The target is thiamine phosphate synthase from Akkermansia muciniphila.

Target sequence: MNIGADGVHLGQDDGDLASVRGLLGKDAVIGRSTHSPEQALGACGEQADYIGFGPLFPTGTKPGRQAIGLEDIASVQQQLPENFPVFCIGGINGNTLPSVLEAGANRVVIVSWLLTHPDITGTVRTLRKELGEA

Starting binder: QIPLAELTEEEVEERFEQIRDALEEPPYLDRTDEIALAMLDITKRAVLRAAREGRLSEDTVEDGAAEGGPIGLAYNRSSAQ

This is the structural model for those sequences.
């Protein structure tokens, strides 16, 4: 049973996933940031439990990681095992989400829009309905 | 909408609790959503750390994939896509 510290997310420079797995054990959730189809395939080969794929849109003003756009979303998901979790991330909000879904994203991560929203509960309910189809 | 950098640690905690409560409403989550709940906990820790260190900003949370991981609420689209 995982409590509190049983998950970690690794960037490209945060070391070997197998070593982190050895420290945390087989039940820990370990994710990896990826910024290209090559990195996504590599992270799956390292047996990450999930990956982040992005950032999809430009964010902030500092020099840094360039946005990767929407062009590779469908192909990355198709090249990976069908149920492997690919979470598209970076600049997703009410205005950009439709284009991300149209590009074929199966999973998304939304951060600042939710944390700053005046109605978090209503927004989460709407997103679950629009995305979950359950 | 409140600027992200103005949130206190207590406000961050309250907002993550609201997110979790809404995610745990019926219909209940499946196995894939266990990963999403783990990501929520990872994200909460990262956002609280950034707030404590005075670096909570849209750059910090939206570039999380580049700097050590996704931050935020993960959603699964229906698997029929």
């Amino acid at each position: 049973m995982n409590i509190g510290a049983d998950g970690v997310h690794l960037g490209q420079d945060d070391g070997d996933l197998a070593s982190v797995r050895g420290l945390l054990g087989k039940d820990a959730v370990i994710g990896r940031s990826t910024h290209s189809p090559e990195q996504a395939l590599g992270a799956c080969g390292e047996q990450a439990d999930y990956i982040g794929f992005g950032p999809l849109f430009p964010t902030g003003t500092k020099p840094g990681r360039q946005a990767i756009g929407l062009e590779d979303i469908a192909s990355v998901q198709q090249q990976l095992p069908e149920n492997f979790p690919v979470f598209c991330i970076g600049g997703i909000n009410g205005n950009t989400l439709p284009s991300v879904l149209e590009a074929g994203a199966n999973r998304v991560v939304i951060v600042s829009w939710l944390l700053t929203h005046p109605d978090i509960t209503g927004t989460v309910r709407t997103l679950r309905k629009e995305l979950g189809e359950a | 909408q409140i600027p992200l950098a103005e949130l206190t640690e207590e406000e961050v905690e309250e907002r993550f609790e609201q997110i979790r409560d809404a995610l745990e409403e019926p219909p209940y989550l499946d196995r894939t959503d266990e990963i999403a709940l783990a990501m929520l906990d990872i994200t909460k820790r990262a956002v609280l750390r950034a707030a404590r260190e005075g670096r909570l900003s849209e750059d910090t949370v939206e570039d999380g994939a580049a700097e050590g991981g996704p931050i935020g609420l993960a959603y699964n689209r229906s698997s029929a896509q």

All structures and outcomes here are computed, and no affinity has been measured.

## Mutant 1: A66V, G72I

With A66V and G72I applied, predicted binding stays about the same. At position 66, in the binder's third helix, valine rests on target P55 and makes a backbone hydrogen bond to S33, which alanine only grazed. I72 finds no steady partner. The pose shifts and binder L73 leaves target L114, perhaps offsetting the gain. The starting design remains the parent.

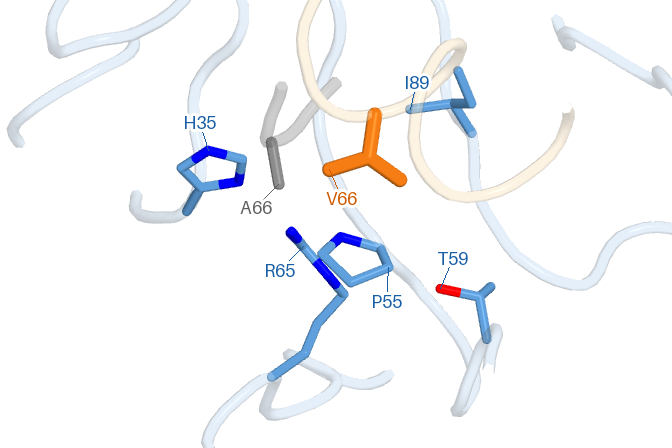
A66V near target H35, P55 and I89, with the old side chain gray, the new one orange and target residues blue. Throughout, dashed lines are the polar contacts of just the one model drawn; some don't hold up in repeat predictions, and the text doesn't count them.

## Mutant 2: Q18Y, I35M

If I had to sum up the prediction for Q18Y and I35M in a word, it'd be neutral. In the first helix, tyrosine lies against target I120, as glutamine did. In the second, methionine keeps target P85 and F87 but trades Y50 for D49. The contacts are largely equivalent, and neither swap is kept.

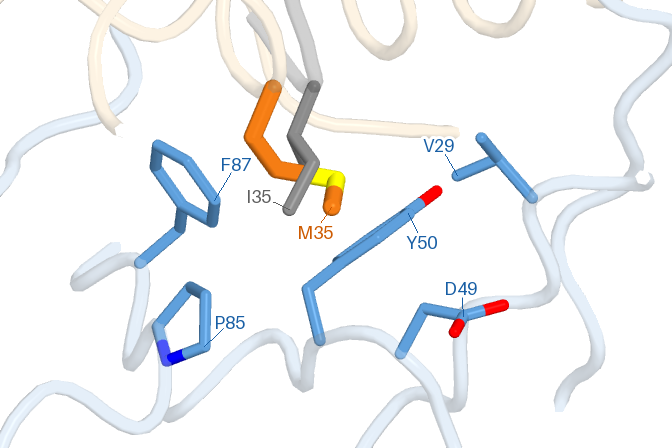
I35M beside target D49, Y50, P85 and F87.

## Mutant 3: A38R, Y75I

A38R with Y75I is predicted to strengthen binding. On the binder's strand, Y75 leaned only on target L131. Isoleucine, whose branched shape suits strands, also reaches V124 and L127, and its backbone hydrogen-bonds to that of target V108. R38, in the second helix, keeps alanine's contact with target V29, while binder R31 gains a salt bridge to target D49. The strand's closer fit is a plausible cause, though neither swap is isolated. This mutant becomes the parent.

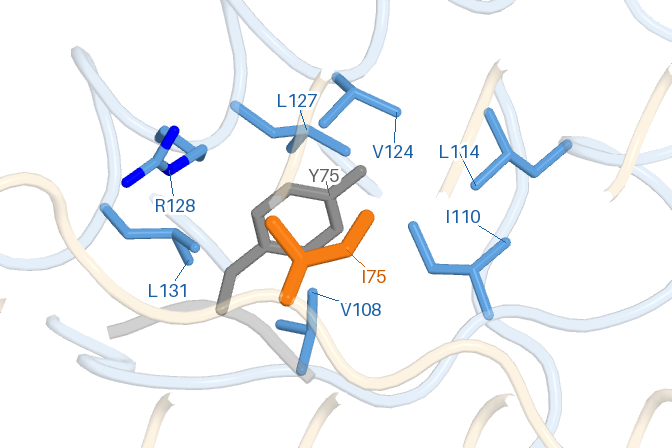
Y75I among target V108, V124, L127 and L131.

## Mutant 4: Q1H, I42R

Q1H and I42R render the binder more potent in the model. The N-terminal glutamine touched target T116 and H117. Histidine gives up a hydrogen bond to T116, but forms new ones to W113 and extends the packing to W113 and P118, which suit a flat, polar ring. In the second helix, R42 replaces isoleucine's contact with target G4 by a hydrogen bond to Y50. Either swap could contribute, and both pass into the new parent.

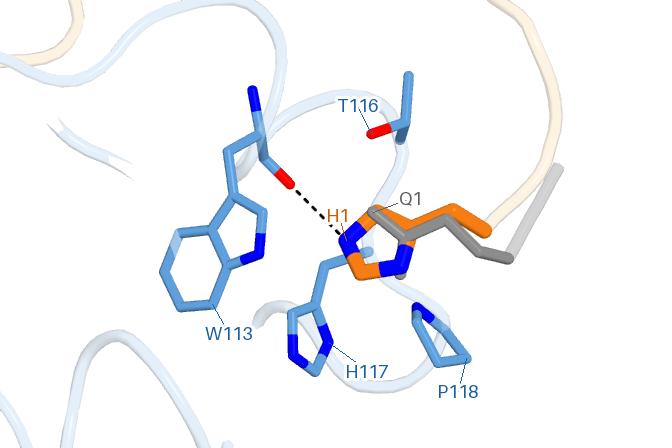
Q1H beside target W113, T116, H117 and P118.

## Mutant 5: H1R, P26T

Affinity annotation (H1R, P26T): a predicted decline from the parent. Arginine still hydrogen-bonds to the backbone of target W113, but loses the bond to its side chain and the contact with P118. In the loop after the first helix, T26 bonds to target R128, which proline merely brushed. Binder A22 and E25 lose their backbone bonds to R128, however, so threonine may only displace existing partners.

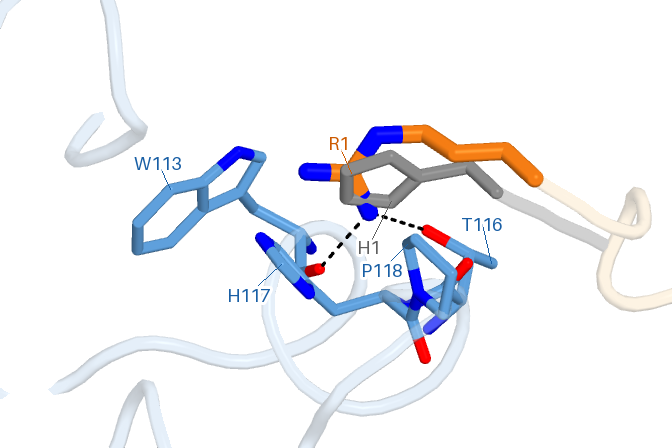
H1R near target W113, T116 and P118.

## Mutant 6: H1R, A74V

With H1R and A74V applied, binding is expected to fall. On the strand, valine sits on target F87 just as alanine did. R1 again misses target P118 and the bond to the W113 side chain, and binder I2 loses its backbone pairing with target T116. The repeat suggests that histidine fits this terminal site better.

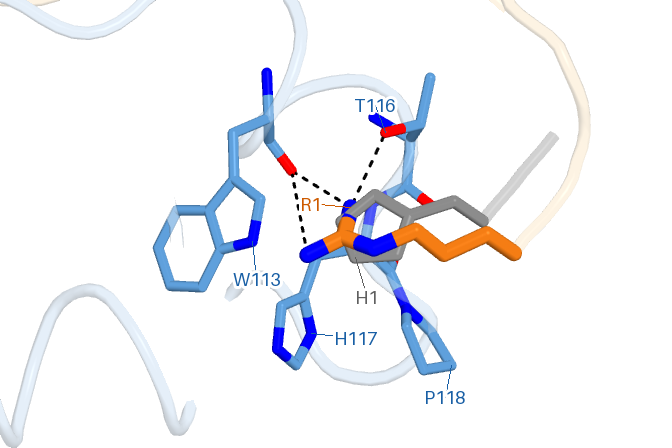
H1R with target W113, T116, H117 and P118.

## Mutant 7: D59E, N76D

In a word, the prediction for D59E with N76D is worse. E59, in the third helix, keeps aspartate's contact with target T61. On the strand, D76 adds a salt bridge to target R107, which asparagine simply lay against. Meanwhile, binder E62 and D63 lose hydrogen bonds to target T59 and T61, possibly outweighing the new charge pair.

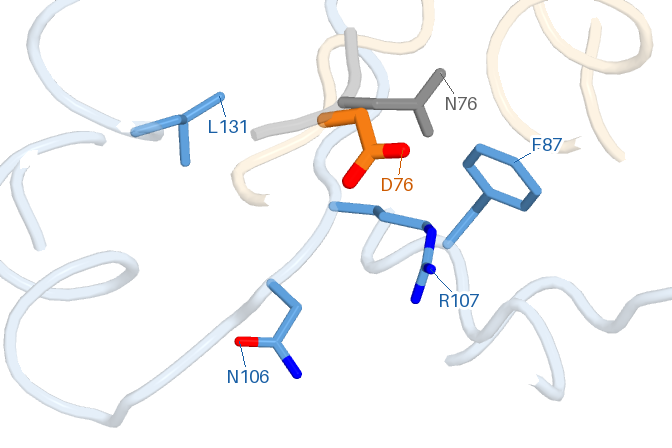
N76D beside target N106 and R107.

## Mutant 8: P27D, I75W

P27D with I75W weakens modelled binding. Tryptophan retains isoleucine's strand contacts and adds target R128. In the loop, D27 loses proline's faint touch on R128, and the backbone bonds from binder A22 and E25 to that arginine disappear. Ring bulk or a looser loop could be responsible.

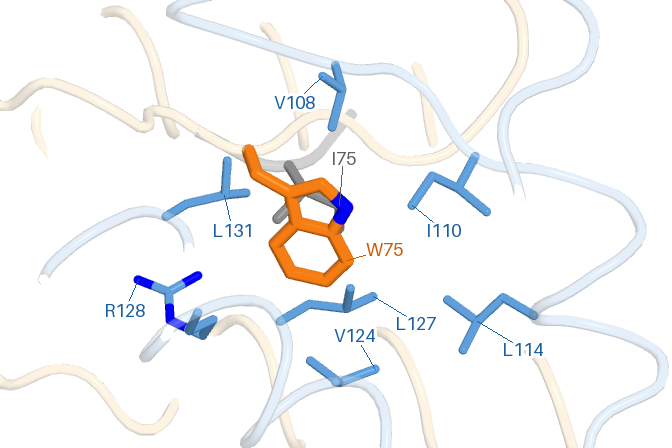
I75W among target V108, V124, L127, R128 and L131.

## Mutant 9: R15I, I35L

R15I and I35L render the binder far less potent, by prediction. From the first helix, R15 hydrogen-bonded to the backbone of target L115 and H117. Isoleucine has no side-chain donor and keeps only the contact with I120. L35 exchanges target V29 for P85. Binder H1 also lets go of target W113, hinting that R15 helps hold the terminus in place.

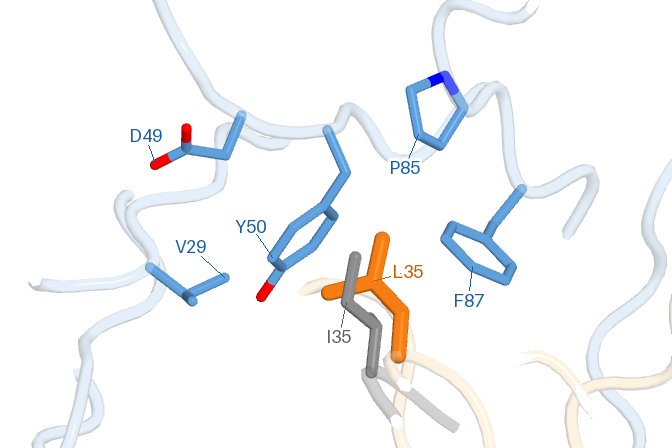
I35L near target V29, Y50, P85 and F87.

## Mutant 10: H1Q, I75Y

Affinity annotation (H1Q, I75Y): a computed decline from the parent. Both swaps restore starting residues. Q1 loses target W113 and P118, while Y75 touches R128 and L131 but gives up V124, L127 and the backbone pairing with V108. Since R38 and R42 remain, at least one of H1 and I75 appears to matter.

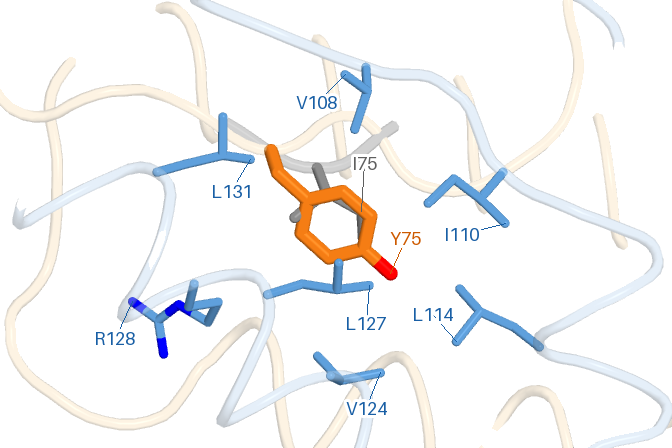
I75Y among target V108, V124, L127, R128 and L131.

## Mutant 11: L23V, I71V

With L23V and I71V applied, predicted binding is reduced. Both side chains shrink at marginal sites: position 23 skims target V124 and R128, and loop position 71 skims V109 and V111, before and after. Binder L4 slips off target S112, but the contacts offer no clear explanation.

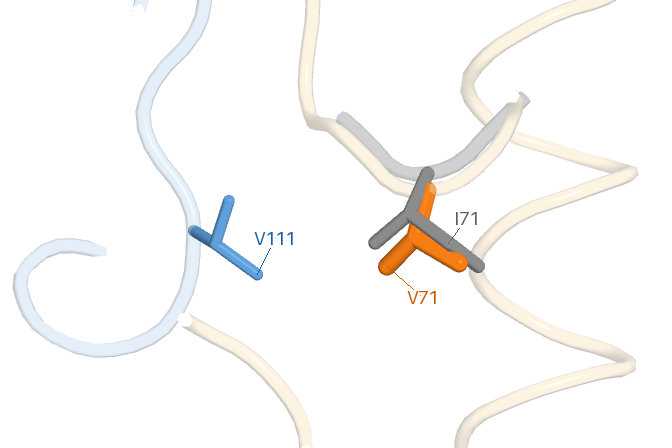
I71V near target V111.

## Mutant 12: L4Y, L7A

Summed up briefly, L4Y with L7A is predicted to be much worse. In the N-terminal loop, Y4 keeps leucine's contacts with target S112, L115 and T116 and adds a hydrogen bond to S112. A7 loses leucine's light touch on L115. Binder H1 separates from target W113, so reshaping this loop may unseat the terminus.

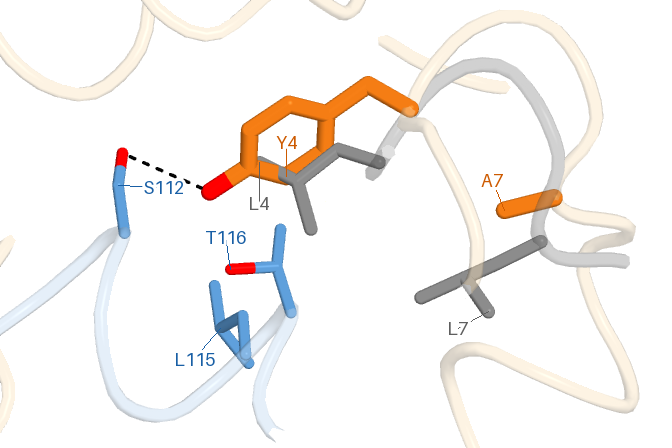
L4Y and L7A near target S112, L115 and T116.

## Mutant 13: Q18E, L73W

Q18E with L73W weakens binding in the model. E18 keeps target I120 and gains hydrogen bonds to T121, but brings a negative charge close to D119. On the strand, W73 preserves leucine's contacts with target I110, V111, L114 and L115, while binder S78 loses its backbone pairing with target R128. Charge repulsion or a crowded strand may be the cost.

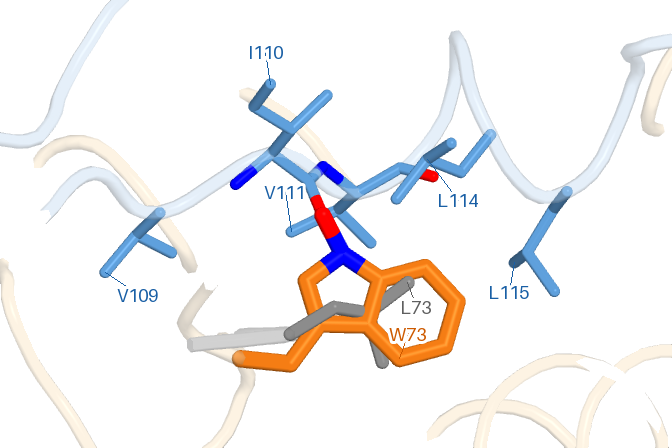
L73W against target I110, V111, L114 and L115.

## Mutant 14: R42M, G68N

R42M and G68N leave the binder with lower predicted potency. Methionine settles against target G7 and V8 but loses arginine's hydrogen bond to Y50. In the loop before the strand, N68 lacks glycine's backbone bond to target H9, perhaps because that bond relies on glycine's flexibility.

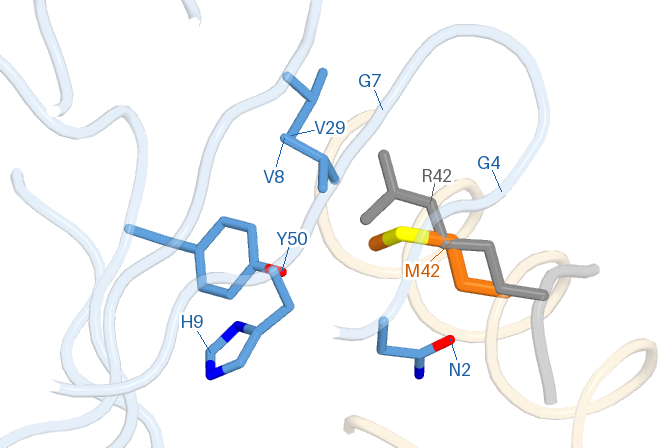
R42M near target G7, V8 and Y50.

## Mutant 15: R42K, L73D

Affinity annotation (R42K, L73D): an expected decline from the parent. Lysine keeps the charge but loses target Y50 and finds no stable replacement. D73 forfeits leucine's backbone pairing with target I110 and its packing on V111, L114 and L115. A carboxylate is probably ill suited to this nonpolar patch.

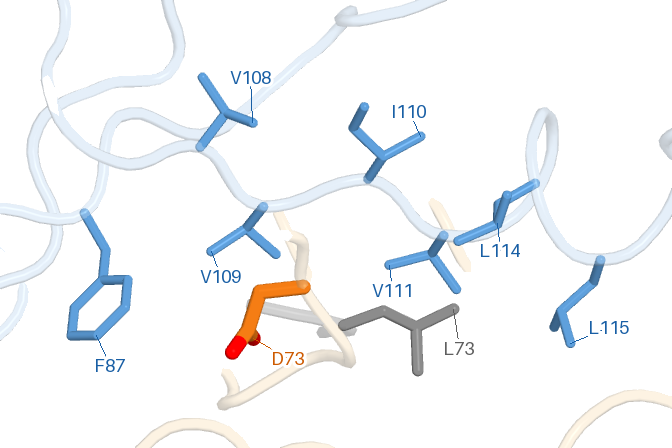
L73D near target I110, V111, L114 and L115.

## Mutant 16: D63E, G69V

With D63E and G69V applied, modelled binding drops. In the third helix, D63 rested on target G60 and hydrogen-bonded to T61. The longer glutamate abandons these for a salt bridge to K62, which may be a poor trade. In the following loop, V69 loses glycine's slight contact with target H9.

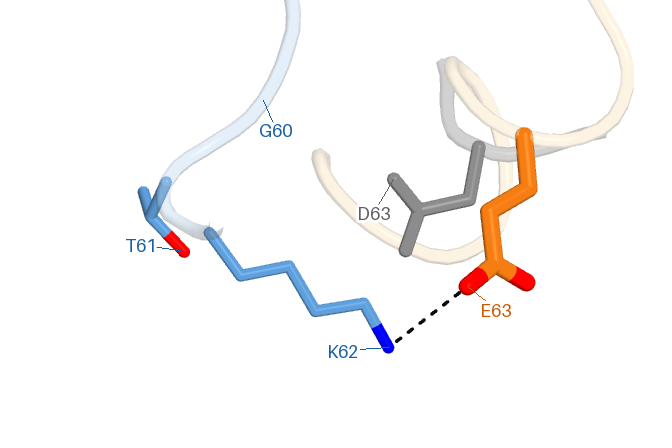
D63E beside target G60, T61 and K62.

## Mutant 17: L4M, R15V

My short verdict on L4M with R15V is far worse, as computed. Methionine reproduces leucine's contacts with target S112, L115 and T116. V15 touches L115 and I120 but cannot supply arginine's hydrogen bonds, and binder H1 again leaves target W113. The resemblance to mutant 9 points toward the loss of R15.

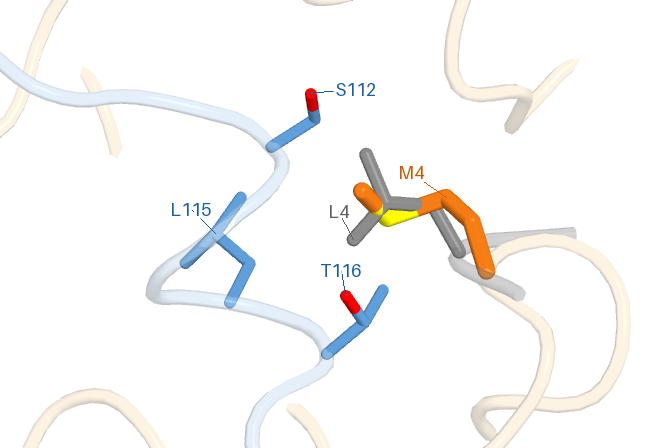
L4M against target S112, L115 and T116.

## Mutant 18: I35W, N76F

I35W with N76F is expected to weaken binding. Tryptophan keeps target V29, Y50 and F87 and spreads onto D49 and P85, while F76 only grazes R107, where asparagine packed. Binder R38 loses target V29, and binder S78 loses target R128. The larger rings may push their neighbours out of position.

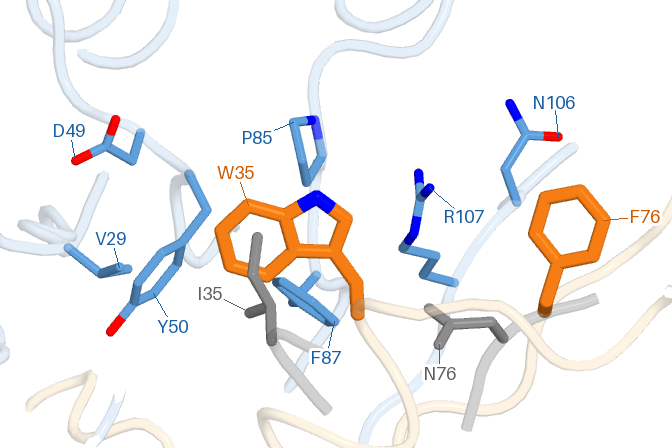
I35W and N76F near target V29, Y50, F87 and R107.

## Mutant 19: L7M, I75T

L7M and I75T render the binder less potent in the prediction. M7 reaches target T116, where leucine only brushed L115. T75 keeps the backbone pairing with target V108, but of isoleucine's packing partners only L127 remains. Threonine seems too small and polar for this pocket.

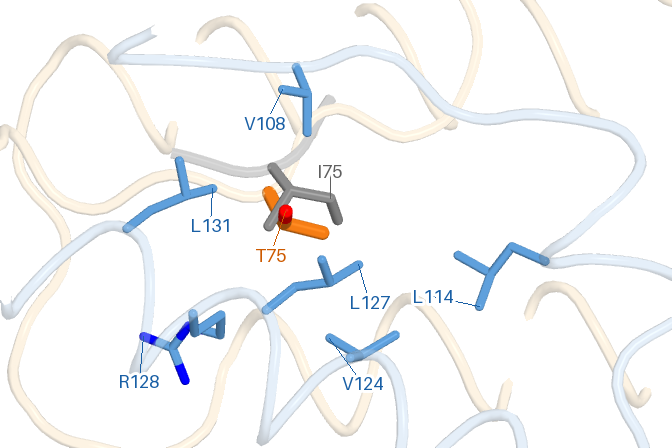
I75T among target V108, V124, L127 and L131.

## What the predictions favor

The best design is mutant 4, carrying Q1H, A38R, I42R and Y75I, with a confidently predicted interface.

Final binder: HIPLAELTEEEVEERFEQIRDALEEPPYLDRTDEIALRMLDRTKRAVLRAAREGRLSEDTVEDGAAEGGPIGLAINRSSAQ

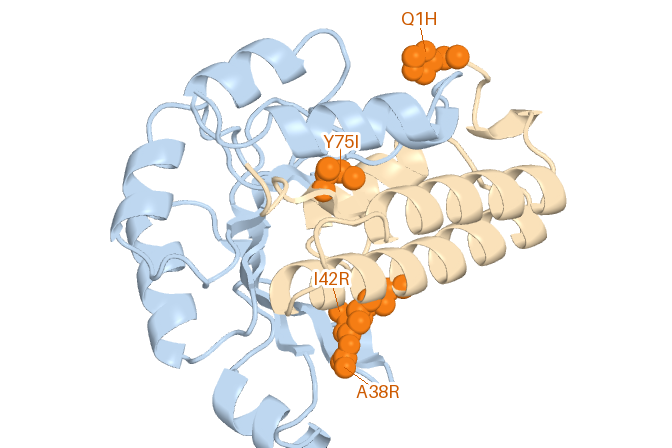
The final complex, with the target pale blue, the binder pale orange and side chains that differ from the start as orange spheres.

The predictions favor a binder strand that pairs with the backbone of target V108 and I110 and presents medium-sized aliphatic side chains: L73 toward target L114 and L115, and I75 toward V124, L127 and L131. They also favor a terminal histidine against target W113 and P118, with binder L4 and L7 left intact and R15 bonding to the backbone of target L115 and H117. Every large predicted drop comes with H1 leaving W113.

Elsewhere, the model prefers binder I35 on target Y50 and F87, R42 bonded to target Y50, a short acid at 63 for target T61, and glycine at 68 near target H9. It disfavors short nonpolar residues at 15, charge at 73, aromatic or polar residues at 75, and added bulk or salt bridges that cost existing hydrogen bonds. Because the swaps come in pairs, each single-position preference remains an inference.